Side-chain substitutions in a minibinder against a Microbacterium TetR/AcrR family regulator

A largely helical protein surface that mixes nonpolar and charged side chains poses a chemical problem: a binder must cover the former without stripping the latter of water and leaving them unpaired. Here the surface belongs to a TetR/AcrR family transcriptional regulator from Microbacterium, and the binder has 92 residues. All structures are computed, and every statement about binding comes from a predicted assessment of the interface, with nothing measured.

Target sequence: MPHSLSRPTPVTRLRRLPVQERSNERVEGLLRAAASVVDRVGSIELTPALVAEEAHTSVGTVYRYFPDAKAVIVALGERNFQLLRRLIAIALAQPHTDGQSVFHALVRSLLTAYRTIPSFRAIRTAGWLLVDIPARAAPADLTILDDVVAALERQDTVPLTPHARAALGRAFVVVDALVLAAFQRDAAGDPETLHLAVRLGMREAAAAFAQAEGSEGADAAPLAAD

Starting binder sequence: MSKAIRKANAKVALEAVKVIKKALKEEGFREGDIEYFQKAGMYILGSTDFDISDPEEKEYKKEALRIILKGMGADESKIEDILDRAMELLKQ

The predicted pose of the binder on its target:
């Protein structure tokens, strides 16, 4: 008799009443343990048994929430993304006078996440190697853009045309890719690659905002799939 | 940069990115990772400050693509050939 355990359900897609609040706290404890394990042994070597040992609980308890190591990695990746969003929200709560300042804050938040969020680097750098982990890059960039739009509208100090919004999103995708490559090469982030990421991203952000003030949208480079 | 130049850059950039995407597909990369490369590659090669006719701009952009491909784990023995083929399309 098959249970839903044969196919993992992403923890973050479910909305639950008060029972889910207690489950969320237990899941958070397991994910903190998983982050420590991943930083110690890497995402490929993660197992539910190692998570149970780190969390000082039974492996049965881990299996109650996560049917396999992949489910743990997916949930940990989602947790890490939400922590990045918090870093971005804090940075965007400060005043910004232009798009370059906004984009600089985004880049600094991403670097901070790689350097300070447990398992962030290990999960992000392994994500392209794990064949069954869903690609969330497209939803992630749209989510970050929505966060940026909401924060800047509250400040009402940086004009954010549709063209500038799209250009910021594209620039962030490029920076995200280069920063990922930098941390794949070096745990501290390869300095030359990080320099390129910052230079390219800041230059593109500045050009996008200058262009948006002069014309609306029609001339932006396409991002559409072929 | 004029509207006509940006349209030409975007068209040529798309063809160059398609060469690299085909190579990534042949190496067995997931479709989501390939689409992530698509977004980054199109922005790098189709950006408003890229002059296709300037060889130094080409090399700067080629280096950014090389770094991304290495970071994705692409086969290092093939990266230069793939990039050379893709960048040749930027002359057309």
């Amino acid at each position: 008799m098959p249970h839903s355990l044969s196919r993992p359900t992403p923890v973050t897609r479910l909305r639950r009443l008060p029972v889910q609040e207690r489950s969320n706290e237990r899941v958070e404890g397991l994910l903190r343990a998983a982050a420590s394990v991943v930083d110690r042994v890497g995402s490929i070597e993660l197992t539910p048994a190692l998570v149970a040992e780190e969390a000082h609980t039974s492996v049965g308890t881990v299996y109650r929430y996560f049917p396999d190591a992949k489910a743990v990695i997916v949930a940990l990746g989602e947790r890490n993304f939400q922590l990045l969003r918090r870093l971005i929200a804090i940075a965007l709560a400060q005043p910004h006078t232009d798009g370059q300042s906004v984009f600089h804050a985004l880049v600094r938040s991403l670097l901070t996440a790689y350097r300070t969020i447990p398992s962030f680097r290990a999960i992000r750098t392994a994500g392209w190697l794990l064949v069954d982990i869903p690609a969330r890059a497209a939803p992630a960039d749209l989510t970050i853009l929505d966060d940026v739009v909401a924060a800047l509208e509250r400040q009402d100090t940086v004009p954010l045309t549709p063209h500038a919004r799209a250009a910021l999103g594209r620039a962030f995708v490029v920076v995200d890719a280069l920063v990922l490559a930098a941390f794949q090469r070096d745990a501290a982030g390869d300095p030359e690659t990080l320099h390129l990421a910052v230079r390219l991203g800041m230059r593109e952000a500045a050009a996008a905002f200058a262009q948006a003030e002069g014309s609306e949208g029609a001339d932006a480079a396409p991002l559409a799939a072929d | 940069m004029s509207k006509a130049i940006r349209k030409a850059n975007a068209k040529v950039a798309l063809e160059a990115v398609k060469v690299i995407k085909k190579a990534l597909k042949e190496e067995g990369f997931r479709e989501g990772d390939i689409e992530y490369f698509q977004k980054a590659g199109m922005y790098i090669l189709g950006s408003t400050d890229f002059d296709i006719s300037d060889p130094e701009e080409k090399e700067y952009k080629k280096e950014a693509l090389r770094i991304i491909l290495k970071g994705m784990g692409a086969d290092e023995s093939k990266i230069e050939d793939i990039l050379d083929r893709a960048m040749e399309l930027l002359k057309q």

The starting design cannot be placed reliably on the target. Each mutant carries one binder substitution, made in the best design so far and compared with it.

1. K18N replaces a lysine in binder helix 1, to which no contacts can be assigned, with a shorter, neutral amide. Assessing K18N suggests essentially unchanged predicted binding. The mutant's placement is also uncertain, so little is learned about this position, and K18 stays.

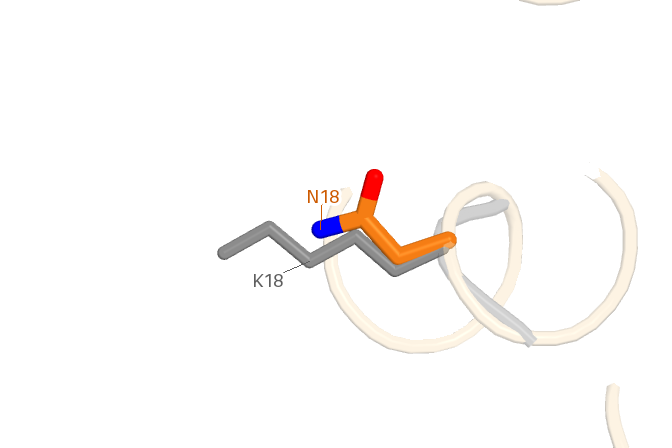
K18N in an overlay, with no target residue near enough to draw; close-ups show the old side chain in gray, the new in orange and target residues in blue. The close-ups each come from a single predicted structure, whose polar contacts are dashed; the text counts only contacts that most of the models share.

2. Y43M exchanges an aromatic ring in binder helix 2, likewise without known partners, for a flexible thioether. The Y43M mutant is predicted to engage the target about as strongly as the starting design. No dependable binding mode emerges, and Y43 is retained.

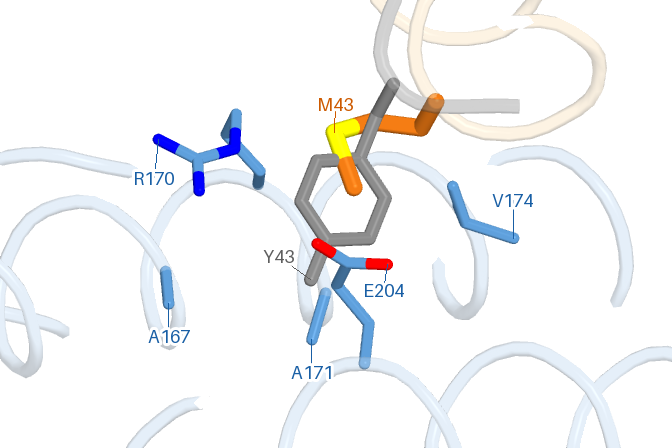
Y43M with target residues A167, R170, A171, V174 and E204.

3. R6L turns a charged binder loop residue, with no assignable contacts, into a nonpolar one. In the model, R6L seems inconsequential for binding. The complex remains ill defined, and the starting design is still the best design so far.

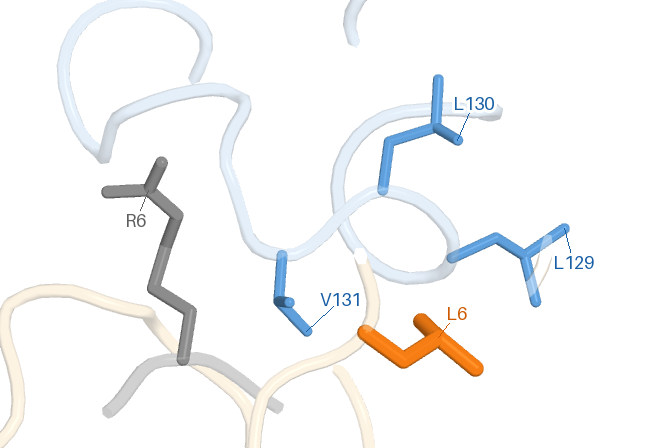
R6L in an overlay with target residues L129, L130 and V131.

4. I67L moves a side-chain branch one carbon farther from the backbone in binder helix 3, where the isoleucine has no established partner. The calculation for I67L suggests better binding. The binder now adopts a credible position, with L67 against target T193. Leucine generally suits helices better than β-branched isoleucine and may fit this surface more easily. I67L is carried forward.

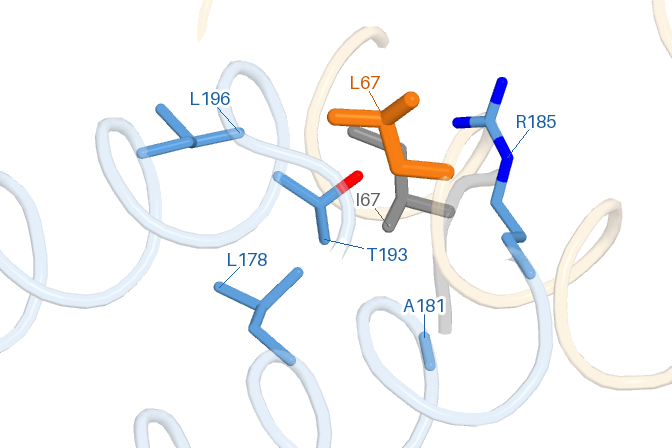
I67L with target residues L178, A181, R185, T193 and L196.

5. A40E puts a carboxylate in binder helix 2, where alanine just grazes target V173 and A177. The A40E mutant is predicted to engage the target far less strongly than the best design so far. Its placement becomes unreliable. Glutamate is probably too large or too costly to dehydrate beside these nonpolar residues, although this substitution cannot separate size from charge. A40 stays.

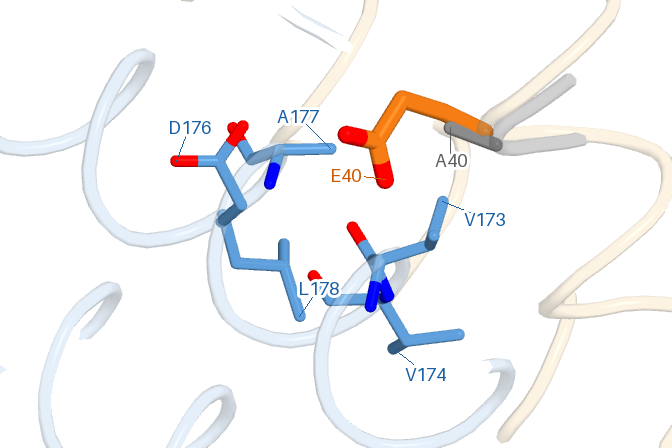
A40E in an overlay with target residues V173, V174, D176, A177 and L178.

6. E57Q neutralizes a glutamate in binder helix 3 that forms a salt bridge with target R203. It seems that E57Q is unfavorable to predicted binding. The model no longer settles on a binding mode. Because glutamine is nearly the same size as glutamate, the missing negative charge is the likely cause, and E57 is kept.

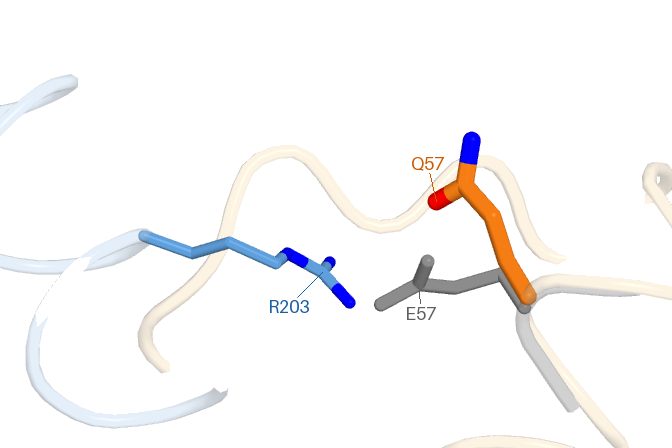
E57Q in an overlay with target residue R203.

7. Y60G removes a side chain in binder helix 3 that lies against target L196 and R203 and hydrogen-bonds to R199. Evaluating Y60G suggests poorer predicted binding. The mutant cannot be positioned with confidence. Glycine offers nothing to cover the leucine or the arginine stems and may also loosen the helix. The substitution is discarded.

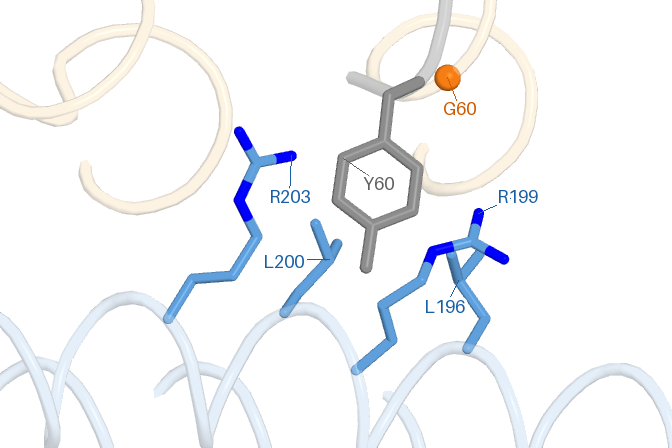
Y60G with target residues L196, R199, L200 and R203.

8. E63K reverses a charge in binder helix 3, where the glutamate sits near the similarly charged target E192. The E63K mutant is predicted to engage the target more strongly than the best design so far. K63 forms a salt bridge with E192 and rests against both it and target L196, plausibly replacing repulsion with attraction. Binder Y36 also gains a hydrogen bond to the backbone of target D176, while binder F50 and Y60 lose contact with target R203. E63K is adopted.

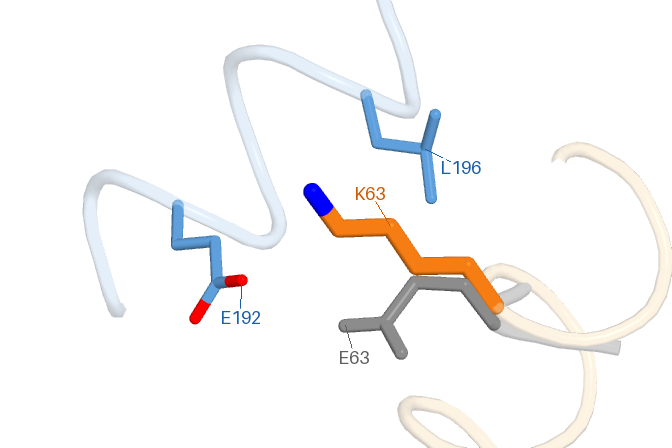
E63K with target residues E192 and L196.

9. D49Q replaces a binder loop aspartate, which lies close to the negative charge of target E204, with a longer, neutral residue. In the model, D49Q appears to make little difference to binding. Q49 meets target E204 and A207 as the binder repositions. Binder F50 and L67 gain contacts with target R203 and R185, respectively, but binder Y36 loses its bond to the target D176 backbone. These changes may offset one another. D49 remains.

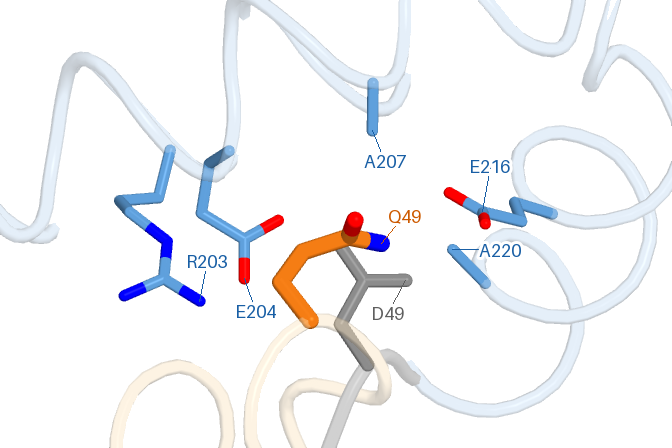
D49Q with target residues R203, E204, A207, E216 and A220.

10. D49E lengthens the same aspartate near target E204 by one methylene and keeps its charge. Modelling D49E suggests better binding. E49 reaches target A207, binder F50 regains target R203, and binder Y36 again loses its bond to the target D176 backbone. The extra length may move the carboxylate clear of E204. However, glutamine also removes that repulsion and makes similar contacts, so the contacts do not explain why only glutamate helps. D49E is carried forward.

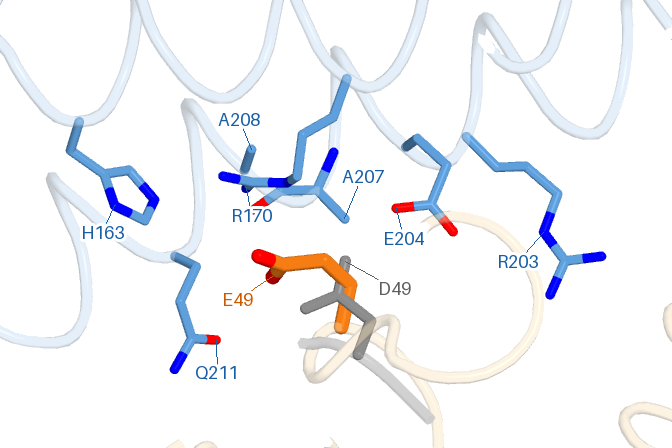
D49E with target residues H163, R170, R203, E204, A207, A208 and Q211.

11. Y36F deletes a hydroxyl in binder helix 2, where tyrosine hydrogen-bonds to target D176 and the A177 backbone while resting against A177 and L180. The Y36F mutant is predicted to engage the target far less strongly than the best design so far. F36 preserves both nonpolar contacts but neither hydrogen bond. This points to the hydroxyl as an important anchor, perhaps because it satisfies polar target groups that the ring shields from water. Y36 is retained.

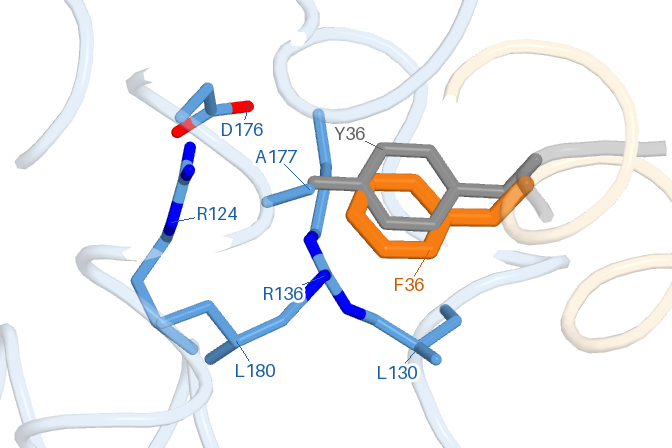
Y36F with target residues R124, L130, R136, D176, A177 and L180.

12. A64I enlarges an alanine in binder helix 3 that contacts target L178. It seems that A64I is highly unfavorable to predicted binding. I64 still meets L178, but the binder is displaced: its K39 leaves target V173, its Y60 leaves target R199, and its S47 loses a hydrogen bond to target E204. The branched side chain probably wedges apart closely fitting surfaces. A64 stays.

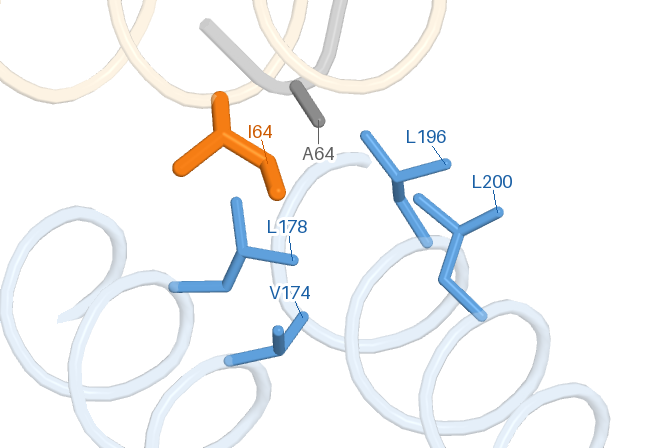
A64I with target residues V174, L178, L196 and L200.

13. Y60L substitutes an aliphatic side chain for the binder tyrosine, which now lies against target R199 and L200. The computed result for Y60L suggests better binding. L60 keeps both contacts and adds target L196, although binder R6 comes near the similarly positive target R170. Taken with Y60G, this implies that the position needs nonpolar bulk, with leucine fitting the two target leucines better than a ring does. Y60L is adopted.

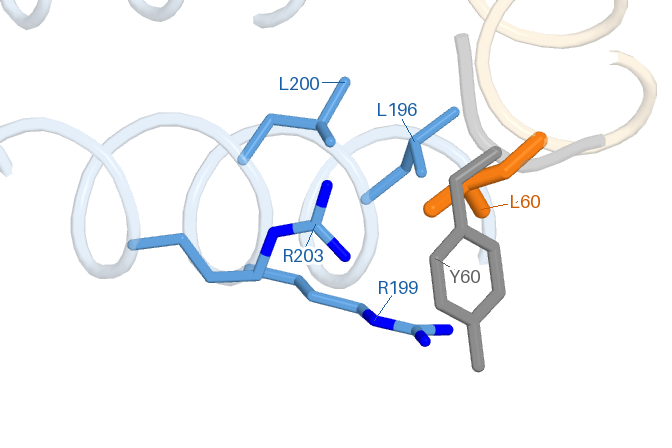
Y60L with target residues L196, R199, L200 and R203.

14. L67Q introduces an amide where the binder leucine contacts target T193. The L67Q mutant is predicted to engage the target about as strongly as the best design so far. Q67 maintains the contact and adds a hydrogen bond to T193, while binder L60 loses target L196 and binder K63 fits less closely against target E192. Leucine and glutamine both lack isoleucine's β-branch, so shape may matter more here than polarity. L67 is kept.

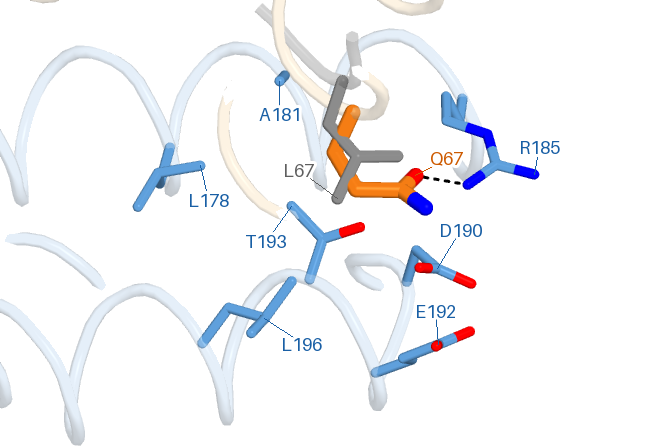
L67Q with target residues L178, A181, R185, D190, E192, T193 and L196.

15. K61Y places an aromatic ring in binder helix 3, where lysine only brushes target R203. In the model, K61Y seems favorable to binding. Y61 covers target L200 and hydrogen-bonds to R203, a pairing of nonpolar and polar contacts that probably suits this patch better than another positive charge. Binder E49 gains contact with R203, including a backbone hydrogen bond, while binder F50 loses it and binder R6 withdraws from target R170. K61Y is carried forward.

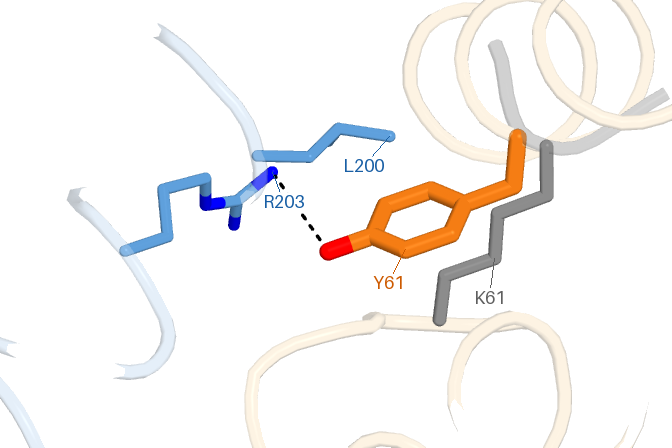
K61Y with target residues L200 and R203.

16. Y36L removes both ring and hydroxyl from the binder tyrosine, which now contacts target W128, A177 and L180 and hydrogen-bonds to D176. Assessing Y36L suggests much poorer predicted binding. No reliable arrangement of the complex remains. As with phenylalanine, a purely nonpolar side chain apparently cannot replace the bond to D176. Y36 stays.

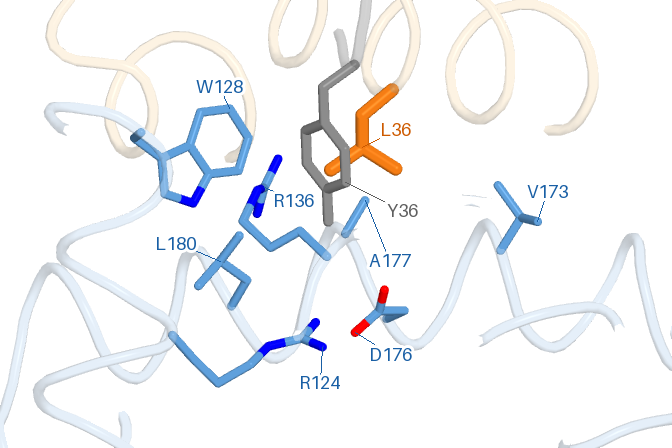
Y36L with target residues R124, W128, R136, V173, D176, A177 and L180.

17. Y43H puts a smaller, more polar ring where the binder tyrosine lies against target R170 and V173. The Y43H mutant is predicted to engage the target about as strongly as the best design so far. H43 keeps both contacts, suggesting that either ring is adequate. Binder E49 gains contact with target E204, while binder Y61 loses its hydrogen bond to target R203. Y43 is retained.

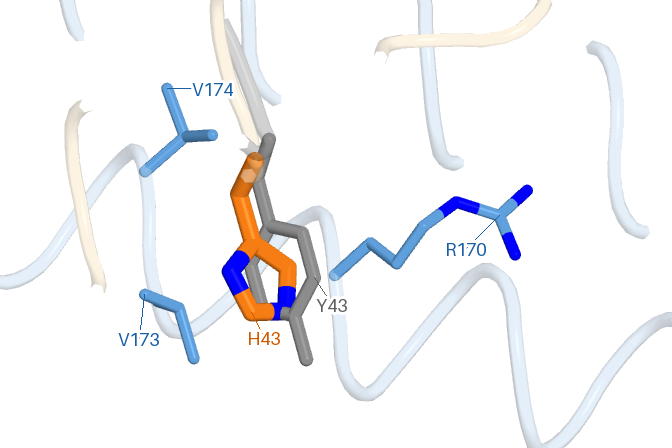
Y43H with target residues R170, V173 and V174.

The best design overall combines I67L, E63K, D49E, Y60L and K61Y. Its interface is modelled with confidence, and its predicted binding is far better than that of the starting design.

Final binder sequence: MSKAIRKANAKVALEAVKVIKKALKEEGFREGDIEYFQKAGMYILGSTEFDISDPEEKELYKKALRLILKGMGADESKIEDILDRAMELLKQ

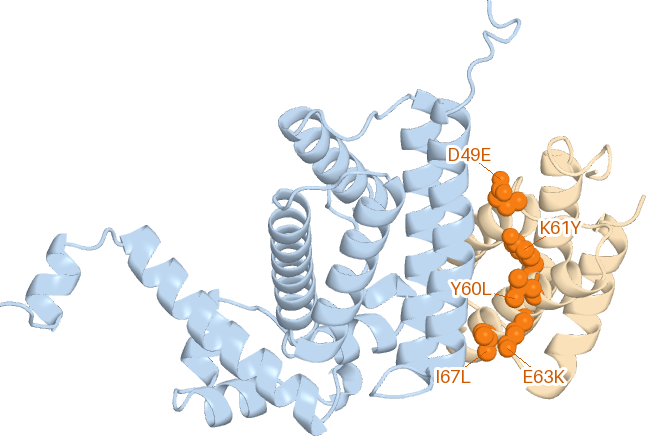
The final complex, with the target in pale blue, the binder in pale orange and side chains that differ from the start as orange spheres.

The predictions favor an interface carried mainly by binder helices 2 and 3. In helix 2, they call for tyrosine at position 36, with its hydroxyl bonded to target D176 and its ring against W128, A177 and L180. Position 43 accepts tyrosine or histidine over target R170 and V173. In helix 3, they favor leucine at 60 and tyrosine at 61 over the patch formed by target L196, R199, L200 and R203, and leucine or glutamine at 67 against target T193. Alanine is preferred to the larger residues tried at binder positions 40 and 64.

Among charged residues, the predictions favor binder E57 opposite target R203, binder K63 opposite target E192, and glutamate at binder loop position 49 beside target R203 and A207. The final model also pairs binder K39 with target D141 and binder E76 with target R185, though neither pair is tested by substitution. The changes to avoid, according to the predictions, are removing the hydroxyl at binder position 36, the charge at 57 or the side chain at 60, and placing an acid at 40 or 63 or a bulky branched residue at 64.